# A computed minibinder interface on a PilZ protein

## The target and the starting interface

The target was the type IV pilus assembly protein PilZ from Pseudodesulfovibrio, possibly a single domain of it. Structures and binding outcomes alike came from a structure prediction model; nothing here was measured in an assay.

Target sequence: MSEVVKVCFDMNQESFQALKRMARGEGVDCSQFVSGIVEGCLRDFMSRDWTANGKDRRKYPRVDVSIPAISCVKFSDREMRSYPVMVDDVSEGGLRISFKDVSPDMGERLANSSFFEVFFTIPELSQTVSFYCKRLRHKVDRDLTLVGVFEGNNAETRSMMDIMLQHYIA

Starting binder sequence: MSWWSKLDQEKVQKHPKKVAEVLVDYLIENSPEADEEILDEEFSQVSDNDQLLTSFVAYLVDRYGPDISEELFEKLDKI

In silico complex, binder last:
């Protein structure tokens, strides 16, 4: 755990009263509330380009990774397909994957799918995990990229992600 | 509980391609949900990468779990 540093700044009275109301609504004091906001902004600033284009504000920093994975997509009750992907980044609440060499038609089908599952092995743990994700957004440049929010994961799965993130952040 | 935890993990690590081949062949023969053309294509997309192959095996046992039986493990023992 890093040492704590105090930072001081001026606020006008109107802004301070709004801050107090927001902090009270979250059940924290003003310094905890402000610290959360500043850390969130710093995380976004230090993130890569796609985070700057996204509208999602994360509680924890996204970690850039390069983990080969299998993504499974269900197109209908009778059609489910798996694809090799790369996990490009992970966070406590979600991940980003990229598909290589998908045709424009297949890319559109994948981008229109509401959910995807991702299977990969956590390198340092040699443990294979899976995550269900609801697609938050997609982007098509050279490759199709999907950003997903974790959904329905049990406590064990969530614990494995925490361990993974602690390893990469350290 | 899941079939993944019952797999011989050392064998999956040492021979992930052969494990995947056996599993694909088993599923084509034993699962009414399995489509040979699709499974062969999916396997071909990962066949040169052991890390992808390991994840592919995990995917297969998760997706096709209801159609897996002890017969699969007899075939895996021959690897």
């Amino acid at each position: 755990m890093s040492e704590v540093v105090k930072v001081c700044f001026d606020m006008n009275q109107e802004s301070f009263q709004a801050l107090k109301r927001m902090a009270r609504g979250e059940g924290v004091d003003c310094s905890q509330f402000v610290s959360g906001i500043v850390e969130g902004c710093l995380r976004d600033f230090m993130s890569r380009d796609w985070t700057a284009n996204g509208k999602d504000r994360r509680k924890y920093p996204r970690v850039d990774v390069s983990i080969p994975a299998i993504s499974c997509v269900k197109f209908s009750d009778r059609e489910m397909r798996s694809y090799p992907v790369m996990v490009d980044d992970v966070s406590e609440g979600g991940l980003r994957i990229s598909f290589k060499d998908v045709s424009p038609d297949m890319g559109e089908r994948l981008a229109n799918s509401s959910f995807f599952e991702v299977f990969f092995t956590i390198p340092e743990l040699s443990q294979t995990v899976s995550f269900y994700c609801k697609r938050l957004r997609h982007k098509v440049d050279r490759d199709l990229t999907l950003v997903g929010v974790f959904e329905g994961n049990n406590a064990e799965t969530r614990s494995m992600m925490d361990i993974m993130l602690q390893h990469y952040i350290a | 509980m899941s079939w993944w935890s019952k797999l011989d993990q050392e064998k999956v690590q040492k021979h992930p391609k052969k494990v995947a081949e056996v599993l694909v062949d088993y599923l084509i023969e034993n699962s009414p949900e399995a489509d040979e053309e699709i499974l062969d294509e999916e396997f071909s997309q990962v066949s040169d990468n052991d890390q992808l192959l390991t994840s592919f095996v995990a995917y297969l046992v998760d997706r096709y779990g209801p159609d897996i039986s002890e017969e699969l493990f007899e075939k895996l023992d021959k690897i």

The starting design was a 79-residue helical minibinder, modelled against strands of the target. Helix 4 lay over its centre: L52 packed on target P68, A69 and P84, while S55, F56 and Y59 covered I70, with Y59 also reaching C72, S82 and F119. Q51 packed on P68. D62 packed on F119 but sat near E117, a residue of like charge. R63 packed on M80 and hydrogen-bonded to its backbone.

Helix 3 supplied the polar side. E41 and E42 formed salt bridges with target R81, E42 also hydrogen-bonded to S82, I38 packed on R81, and Q45 packed on P84. At the other edge, W4, in the N-terminal loop, packed on T128. Each step below was compared with the parent, the best design so far.

## The position 4 loop and the middle of helix 4

The first step combined W to Y at position 4, S to N at position 55 and L to F at position 72. In the parent, W4 packed on T128, S55 on I70 and F119, and L72, in helix 5, had no steady contact. Our model estimated that the three swaps together strongly diminished binding, so the parent stayed. Y4 still packed on T128, and N55 gained F120 and hydrogen bonds to T121 and the P68 backbone. These added contacts do not explain the loss.

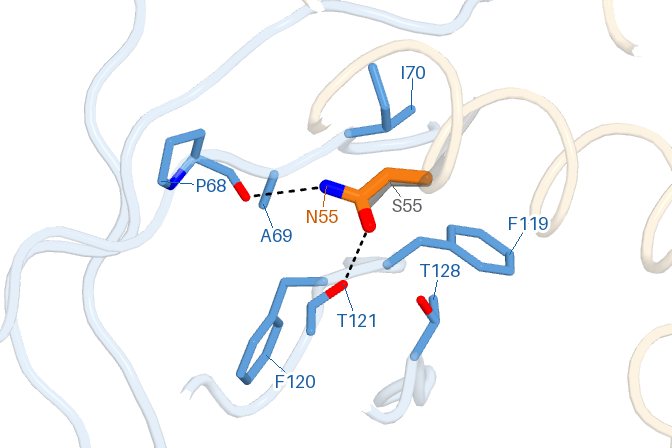
Close-up of S to N at position 55, with the old side chain gray, the new one orange and target residues, including P68, I70, F119 and T121, blue. The close-ups each come from a single predicted structure, whose polar contacts are dashed; only those that persist from model to model count as bonds in the text.

The second step kept W4Y and S55N and added V to I at position 24, on helix 2, and Q to E at position 51. V24 had touched nothing steadily; Q51 had packed on P68. The entry for this variant read as predicted to bind far less tightly than the parent, which was retained. E51 still packed on P68, N55 again gained polar contacts with P68 and T121, and binder A58 now reached T128. Again, the contacts leave the result unexplained.

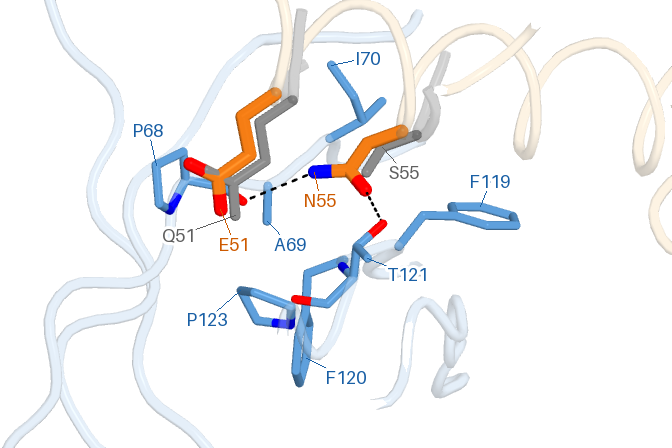
Close-up of S to N at position 55 and Q to E at position 51, near target P68, I70, F119, F120 and T121.

The third step joined W4Y and S55N with Q to V at position 9 and D to Q at position 62. Q9, on helix 1, had no steady contact, while D62 packed on F119 close to like-charged E117. With these swaps introduced, the model saw looser binding, and the parent was unchanged. Q62 hydrogen-bonded to E117, as might be expected once the like charge was gone, and Y4 hydrogen-bonded to T128. Neither gain was enough to lift the combination.

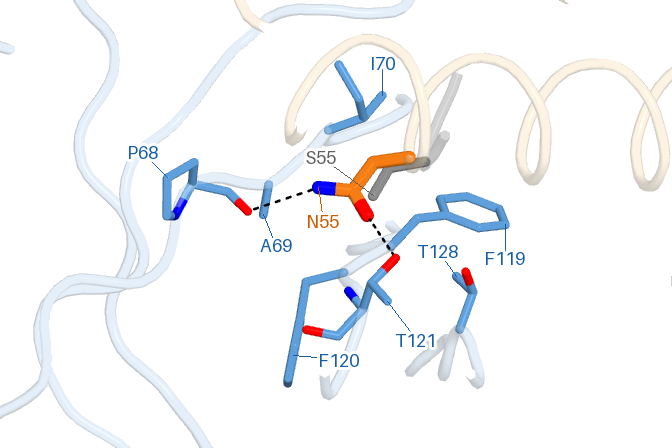
Close-up of S to N at position 55, near target P68, I70, F119, F120 and T121.

## The S82 contact and the face of helix 4

The next step changed E to R at position 42, L to E at position 52, Y to E at position 59 and D to S at position 62. These residues had held S82 and R81, the P68–A69–P84 patch, the I70–C72–S82–F119 surface and F119, respectively. Against the target, this variant was predicted to perform far worse than the parent, which stayed. The binder settled in a different pose, with R42 and E59 against target W50 and no steady contacts for E52 or S62. Placing charge where L52 and Y59 had packed probably disfavored the original site, though the four swaps cannot be separated.

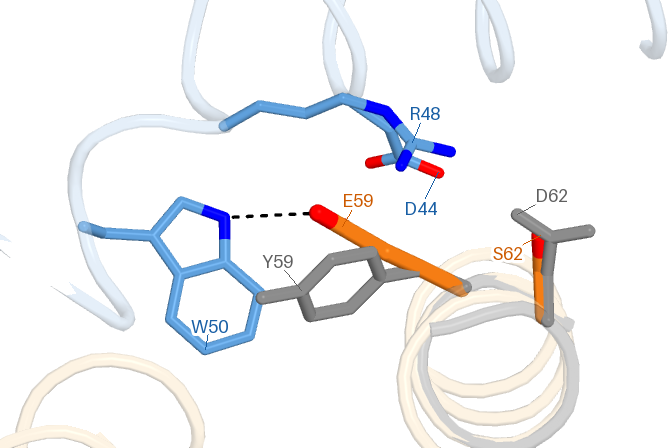
Close-up of Y to E at position 59 and D to S at position 62, with the old binder laid onto the new pose, near target D44, R48 and W50.

Then came I to L at position 28, Q to E at position 51 and F to Y at position 56. I28, on helix 2, had no steady contact, Q51 packed on P68 and F56 on I70. Against the target, the combined form was predicted to perform better than the parent, and all three swaps were carried forward. E51 and Y56 kept the same packing partners, so the listed contacts do not show where the gain arose.

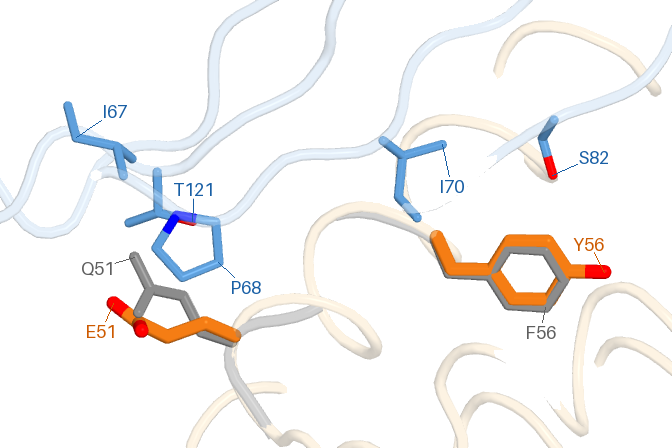
Close-up of F to Y at position 56 and Q to E at position 51, near target P68, I70, S82 and T121.

## Both ends of the contact, and the edge of helix 3

On this new parent, W4Y and S55N returned with S to D at position 5 and E to V at position 51. W4 still packed on T128 and E51 on P68; S5 touched nothing steadily, and S55 now also hydrogen-bonded to the F119 backbone. Our model estimated that the set diminished binding, and the parent held. N55 regained its hydrogen bonds to T121 and the P68 backbone and V51 still packed on P68, but Y56 lost I70. That lost packing may have contributed.

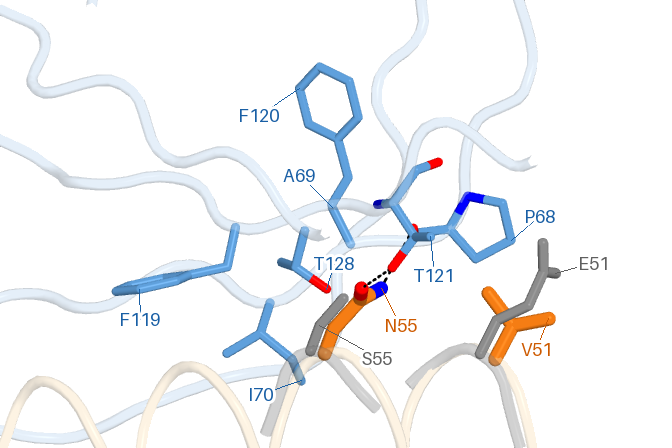
Close-up of S to N at position 55 and E to V at position 51, near target P68, I70, F119, F120 and T121.

The following step paired W4Y with Q to R at position 45, Y to F at position 56 and D to N at position 62. Q45 had packed on P84, Y56 on I70 and D62 on F119. The entry for this variant gave predicted binding far weaker than the parent's, so none of the swaps was kept. R45 gained Y83 and a hydrogen bond to the S82 backbone, while F56 and N62 kept their packing. The contacts do not account for the drop; a positive charge added near target R81 is one possible cost.

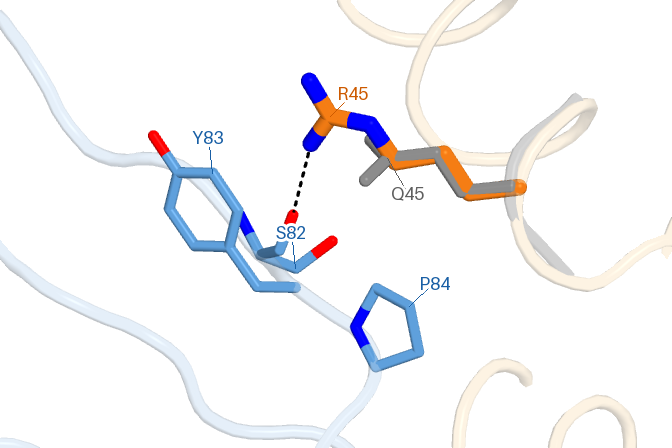
Close-up of Q to R at position 45, near target S82, Y83 and P84.

## Helix 3 polar contacts and the L52 patch

Next, W to K at position 4 was combined with Q to N at position 13, E to Y at position 42 and L to R at position 52. W4 packed on T128, Q13 only grazed S126, E42 hydrogen-bonded to S82, and L52 packed on P68, A69 and P84. Introducing the four gave much looser predicted binding, and the parent remained. The model placed the variant without confidence, so its new contacts cannot be read. Charge against the nonpolar L52 patch is a likely problem, but not an isolated one.

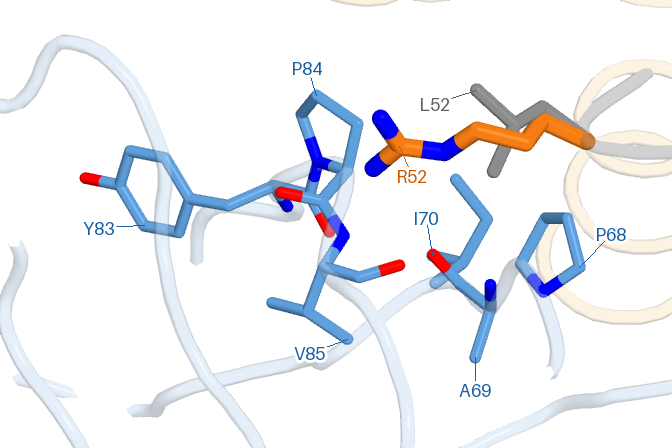
Close-up of L to R at position 52, with the variant laid onto the earlier design's pose, near target P68, A69, I70 and P84.

A subtler set followed: E to N at position 42, E to K at position 51, L to V at position 52 and D to E at position 62. The old residues touched S82, P68, the P68–A69–P84 patch and F119, in that order. Against the target, the variant was predicted to perform far worse than the parent, which was kept. No reliable placement emerged. V52 is nonpolar but smaller than leucine, so it may have filled the patch less well; the other swaps could matter equally.

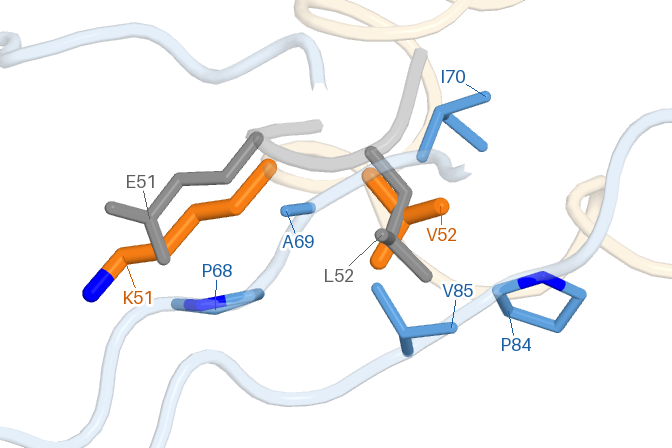
Close-up of L to V at position 52 and E to K at position 51, near target P68, A69, I70 and P84.

W4Y was then tried with L to M at position 52 and R to N at position 63. W4 and L52 held their earlier contacts, and R63 packed on M80 and hydrogen-bonded to its backbone. Against the target, this form was predicted to perform far worse than the parent, which again stayed. Its position on the target was uncertain. The shorter, uncharged N63 may not have replaced R63's contact with M80, though that remains an inference.

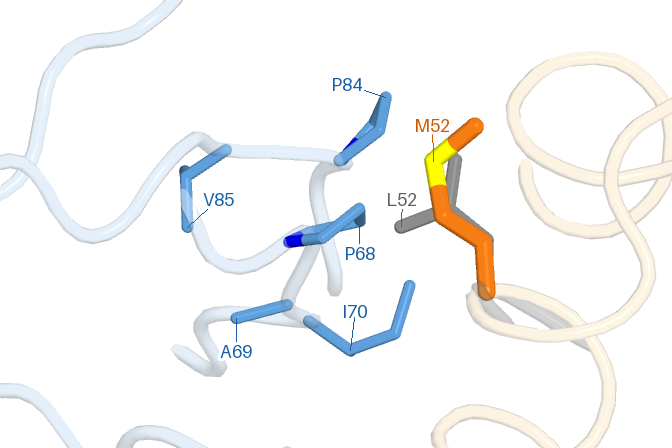
Close-up of L to M at position 52, with the variant laid onto the earlier design's pose, near target P68, A69, I70 and P84.

The next step stayed on helix 4: S to D at position 55, Y to F at position 56 and D to N at position 62. S55 packed on I70 and F119 and hydrogen-bonded to the F119 backbone, Y56 packed on I70, and D62 on F119. Our model estimated that the trio strongly diminished binding, leaving the parent in place. The pose was too uncertain to interpret. A charge at position 55, between I70 and F119, may have been unfavorable.

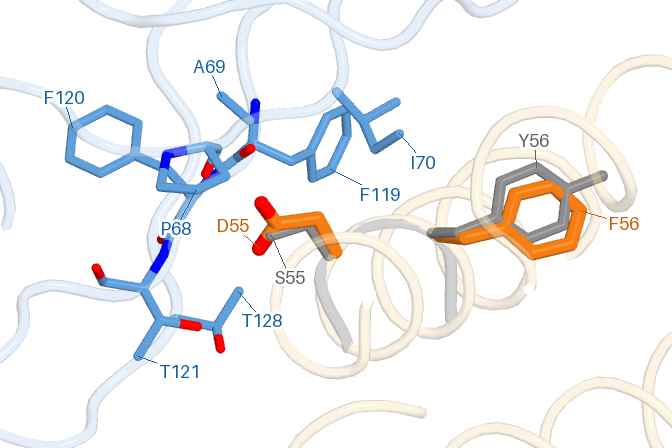
Close-up of S to D at position 55 and Y to F at position 56, with the variant laid onto the earlier design's pose, near target P68, I70, F119 and T121.

## The N-terminal segment

Attention then shifts to S to R at position 2, Q to V at position 9 and K to N at position 11, together with S to N at position 55. The first three residues had no steady contacts; S55 held I70 and F119. The entry for this variant gave predicted binding tighter than the parent's, and all four swaps were carried forward. R2 formed a salt bridge with target E117 and a hydrogen bond to S130, V9 packed on S126, and N55 bonded to T121 and the P68 backbone. W4, unchanged, now also met F119, V129 and S130. Opposite charges at R2 and E117 offer a plausible, unisolated reason.

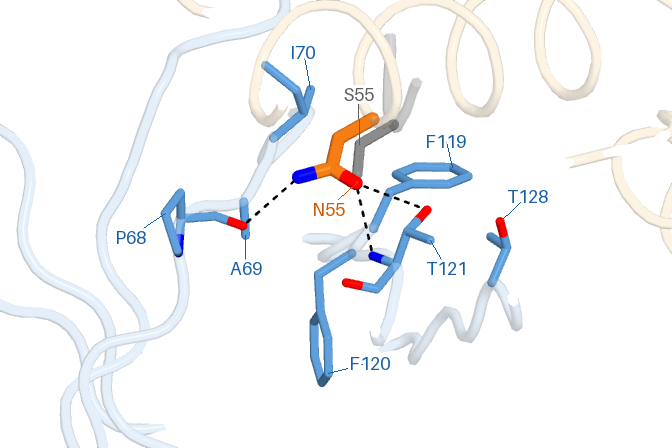
Close-up of S to N at position 55, near target P68, I70, F119, F120 and T121.

From that parent, W to Y at position 4 was joined by S to D at position 5, E to K at position 10 and S to A at position 47. W4 packed on F119, T128, V129, S130 and M160 and hydrogen-bonded to S130; E10 only grazed S126, and S5 and S47 had no steady contact. With these swaps introduced, the model saw tighter binding, and all four were kept. Y4 lost M160 but retained the other packing and added a hydrogen bond to the S130 backbone. K10 packed on S126, while Q13 lost its contacts with P123 and S126. Tyrosine's mix of aromatic ring and polar hydroxyl may suit this edge, but the gain belongs to the set.

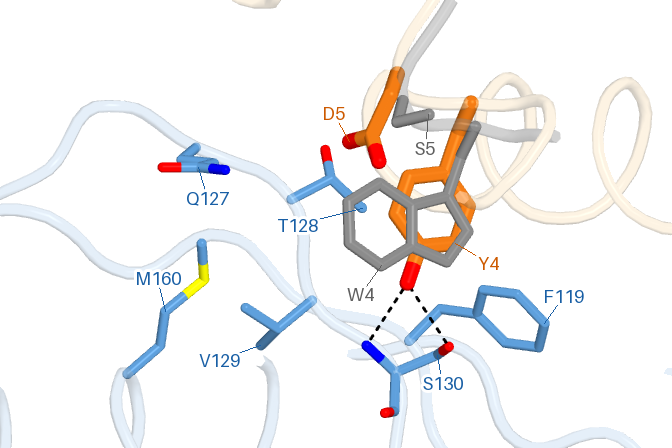
Close-up of W to Y at position 4 and S to D at position 5, near target F119, Q127, T128, V129 and S130.

## The helix 4 face and its borders

The next step made four positions nonpolar: Q to F at position 45, E to I at position 51, N to I at position 55 and R to M at position 63. They had touched P84, P68, the P68–I70–F119–F120–T121 region and M80, respectively. Against the target, the variant was predicted to perform far worse than the parent, which stayed. The model found no dependable placement. I55 cannot make N55's side-chain hydrogen bonds, and M63 cannot make R63's, which may have been costly.

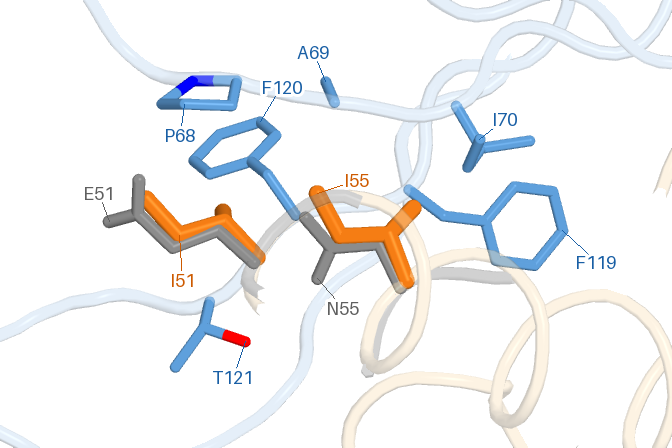
Close-up of N to I at position 55 and E to I at position 51, with the variant laid onto the earlier design's pose, near target P68, I70, F119 and T121.

Then Q to M at position 45, E to I at position 51, Y to M at position 59 and D to N at position 62 were combined. Q45 packed on P84, E51 on P68, Y59 on I70, C72, S82 and F119, and D62 on F119. Against the target, this form was predicted to perform about on a par with the parent, which was kept. M59 held all of Y59's partners and M45 added Y83, but R2 lost its salt bridge with E117 and R63 its bond to the M80 backbone. Gains and losses may have offset one another.

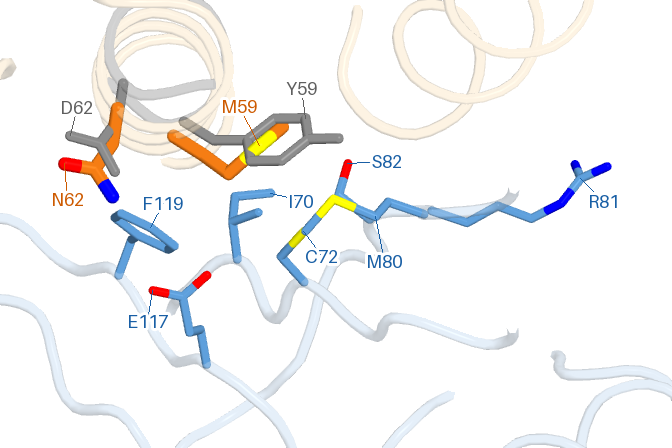
Close-up of Y to M at position 59 and D to N at position 62, near target I70, C72, S82, E117 and F119.

A further step set E to Q at position 41, Y to A at position 59 and D to L at position 62. E41 formed a salt bridge with R81, and Y59 and D62 held their usual contacts. Our model estimated that these swaps strongly diminished binding, so the parent stayed. Q41 scarcely reached R81, and A59 kept only F119. Y4 and V9 also lost contacts, although R63 gained C72 and S82. The lost charge pair and the much smaller side chain at 59 are both plausible causes.

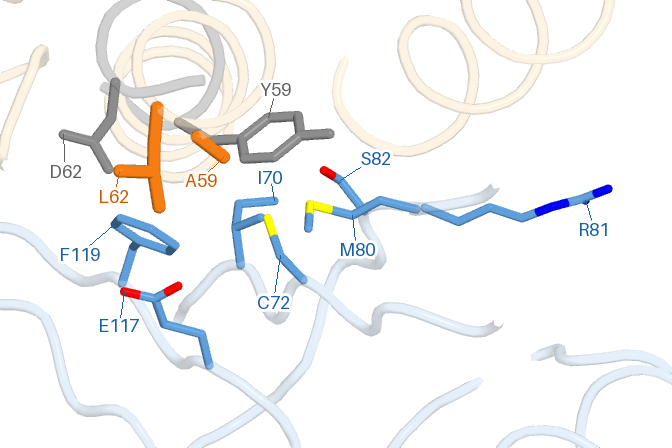
Close-up of Y to A at position 59 and D to L at position 62, near target I70, C72, S82, E117 and F119.

The next set was Y to F at position 4, N to Q at position 55, Y to W at position 59 and R to V at position 63. Y4 and N55 both packed and hydrogen-bonded, Y59 covered I70, C72, S82 and F119, and R63 held M80. The entry for this variant gave predicted binding far weaker than the parent's, and nothing was carried forward. With no trustworthy pose, individual effects stay hidden. F4 and V63 lack side-chain hydrogen-bonding groups, which may have contributed.

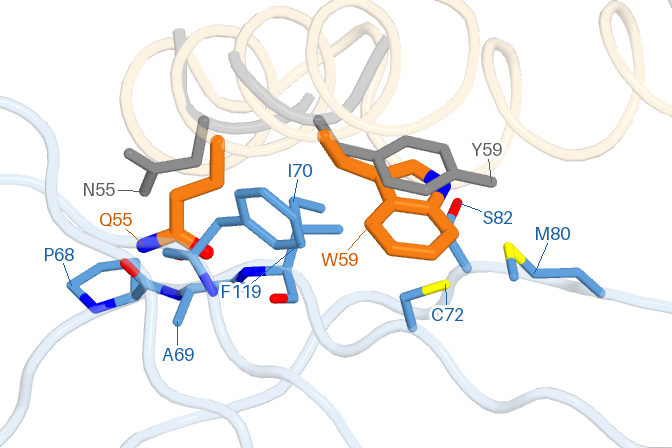
Close-up of Y to W at position 59 and N to Q at position 55, with the variant laid onto the earlier design's pose, near target P68, I70, C72, S82 and F119.

## The resulting design

The best design overall was the parent set by the step that brought in Y4, D5, K10 and A47. It was predicted to bind far better than the starting design, with a confidently modelled interface.

Final binder sequence: MRWYDKLDVKNVQKHPKKVAEVLVDYLLENSPEADEEILDEEFSQVADNDELLTNYVAYLVDRYGPDISEELFEKLDKI

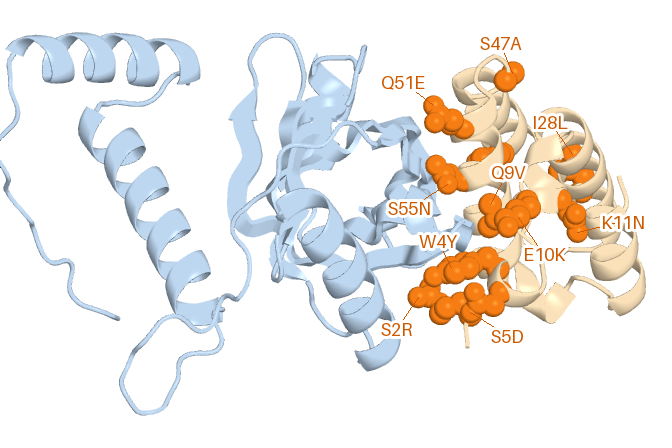
The whole final complex, with the target pale blue, the binder pale orange and the side chains that differ from the start shown as orange spheres.

## What this target wants from a binder

The predictions favored a nonpolar, well-fitted core on helix 4. L52 suited P68, A69 and P84; every set that replaced it, whether with a charged residue, valine or methionine, fell far behind. At 59, a large side chain spanning I70, C72, S82 and F119 was favored: tyrosine stayed, methionine appeared in a set that held level, and sets with glutamate, alanine or tryptophan did poorly.

Around that core, the predictions favored specific polar contacts: E41 facing R81, E42 bonding to S82, R63 reaching the M80 backbone, and N55 bonding to T121 and the P68 backbone. Sets that replaced E41, E42 or R63 all lost. N55 itself lost in several sets before entering with a successful one, so its value seems to depend on context.

At the N-terminal edge, R2 near E117 and an aromatic, hydrogen-bonding Y4 near S130 were favored, though both arrived with other swaps. Y4 had likewise failed in earlier sets.

Position 51 tolerated several side chains against P68, and Q45 had no proven improvement. Replacing D62 relieved its like charge with E117 in several sets, yet none surpassed its parent. The clearest cautions are against charge in the L52 patch, shrinking the side chain at 59, and giving up the polar contacts beside them. Because every step combined swaps, these remain computed preferences rather than isolated effects.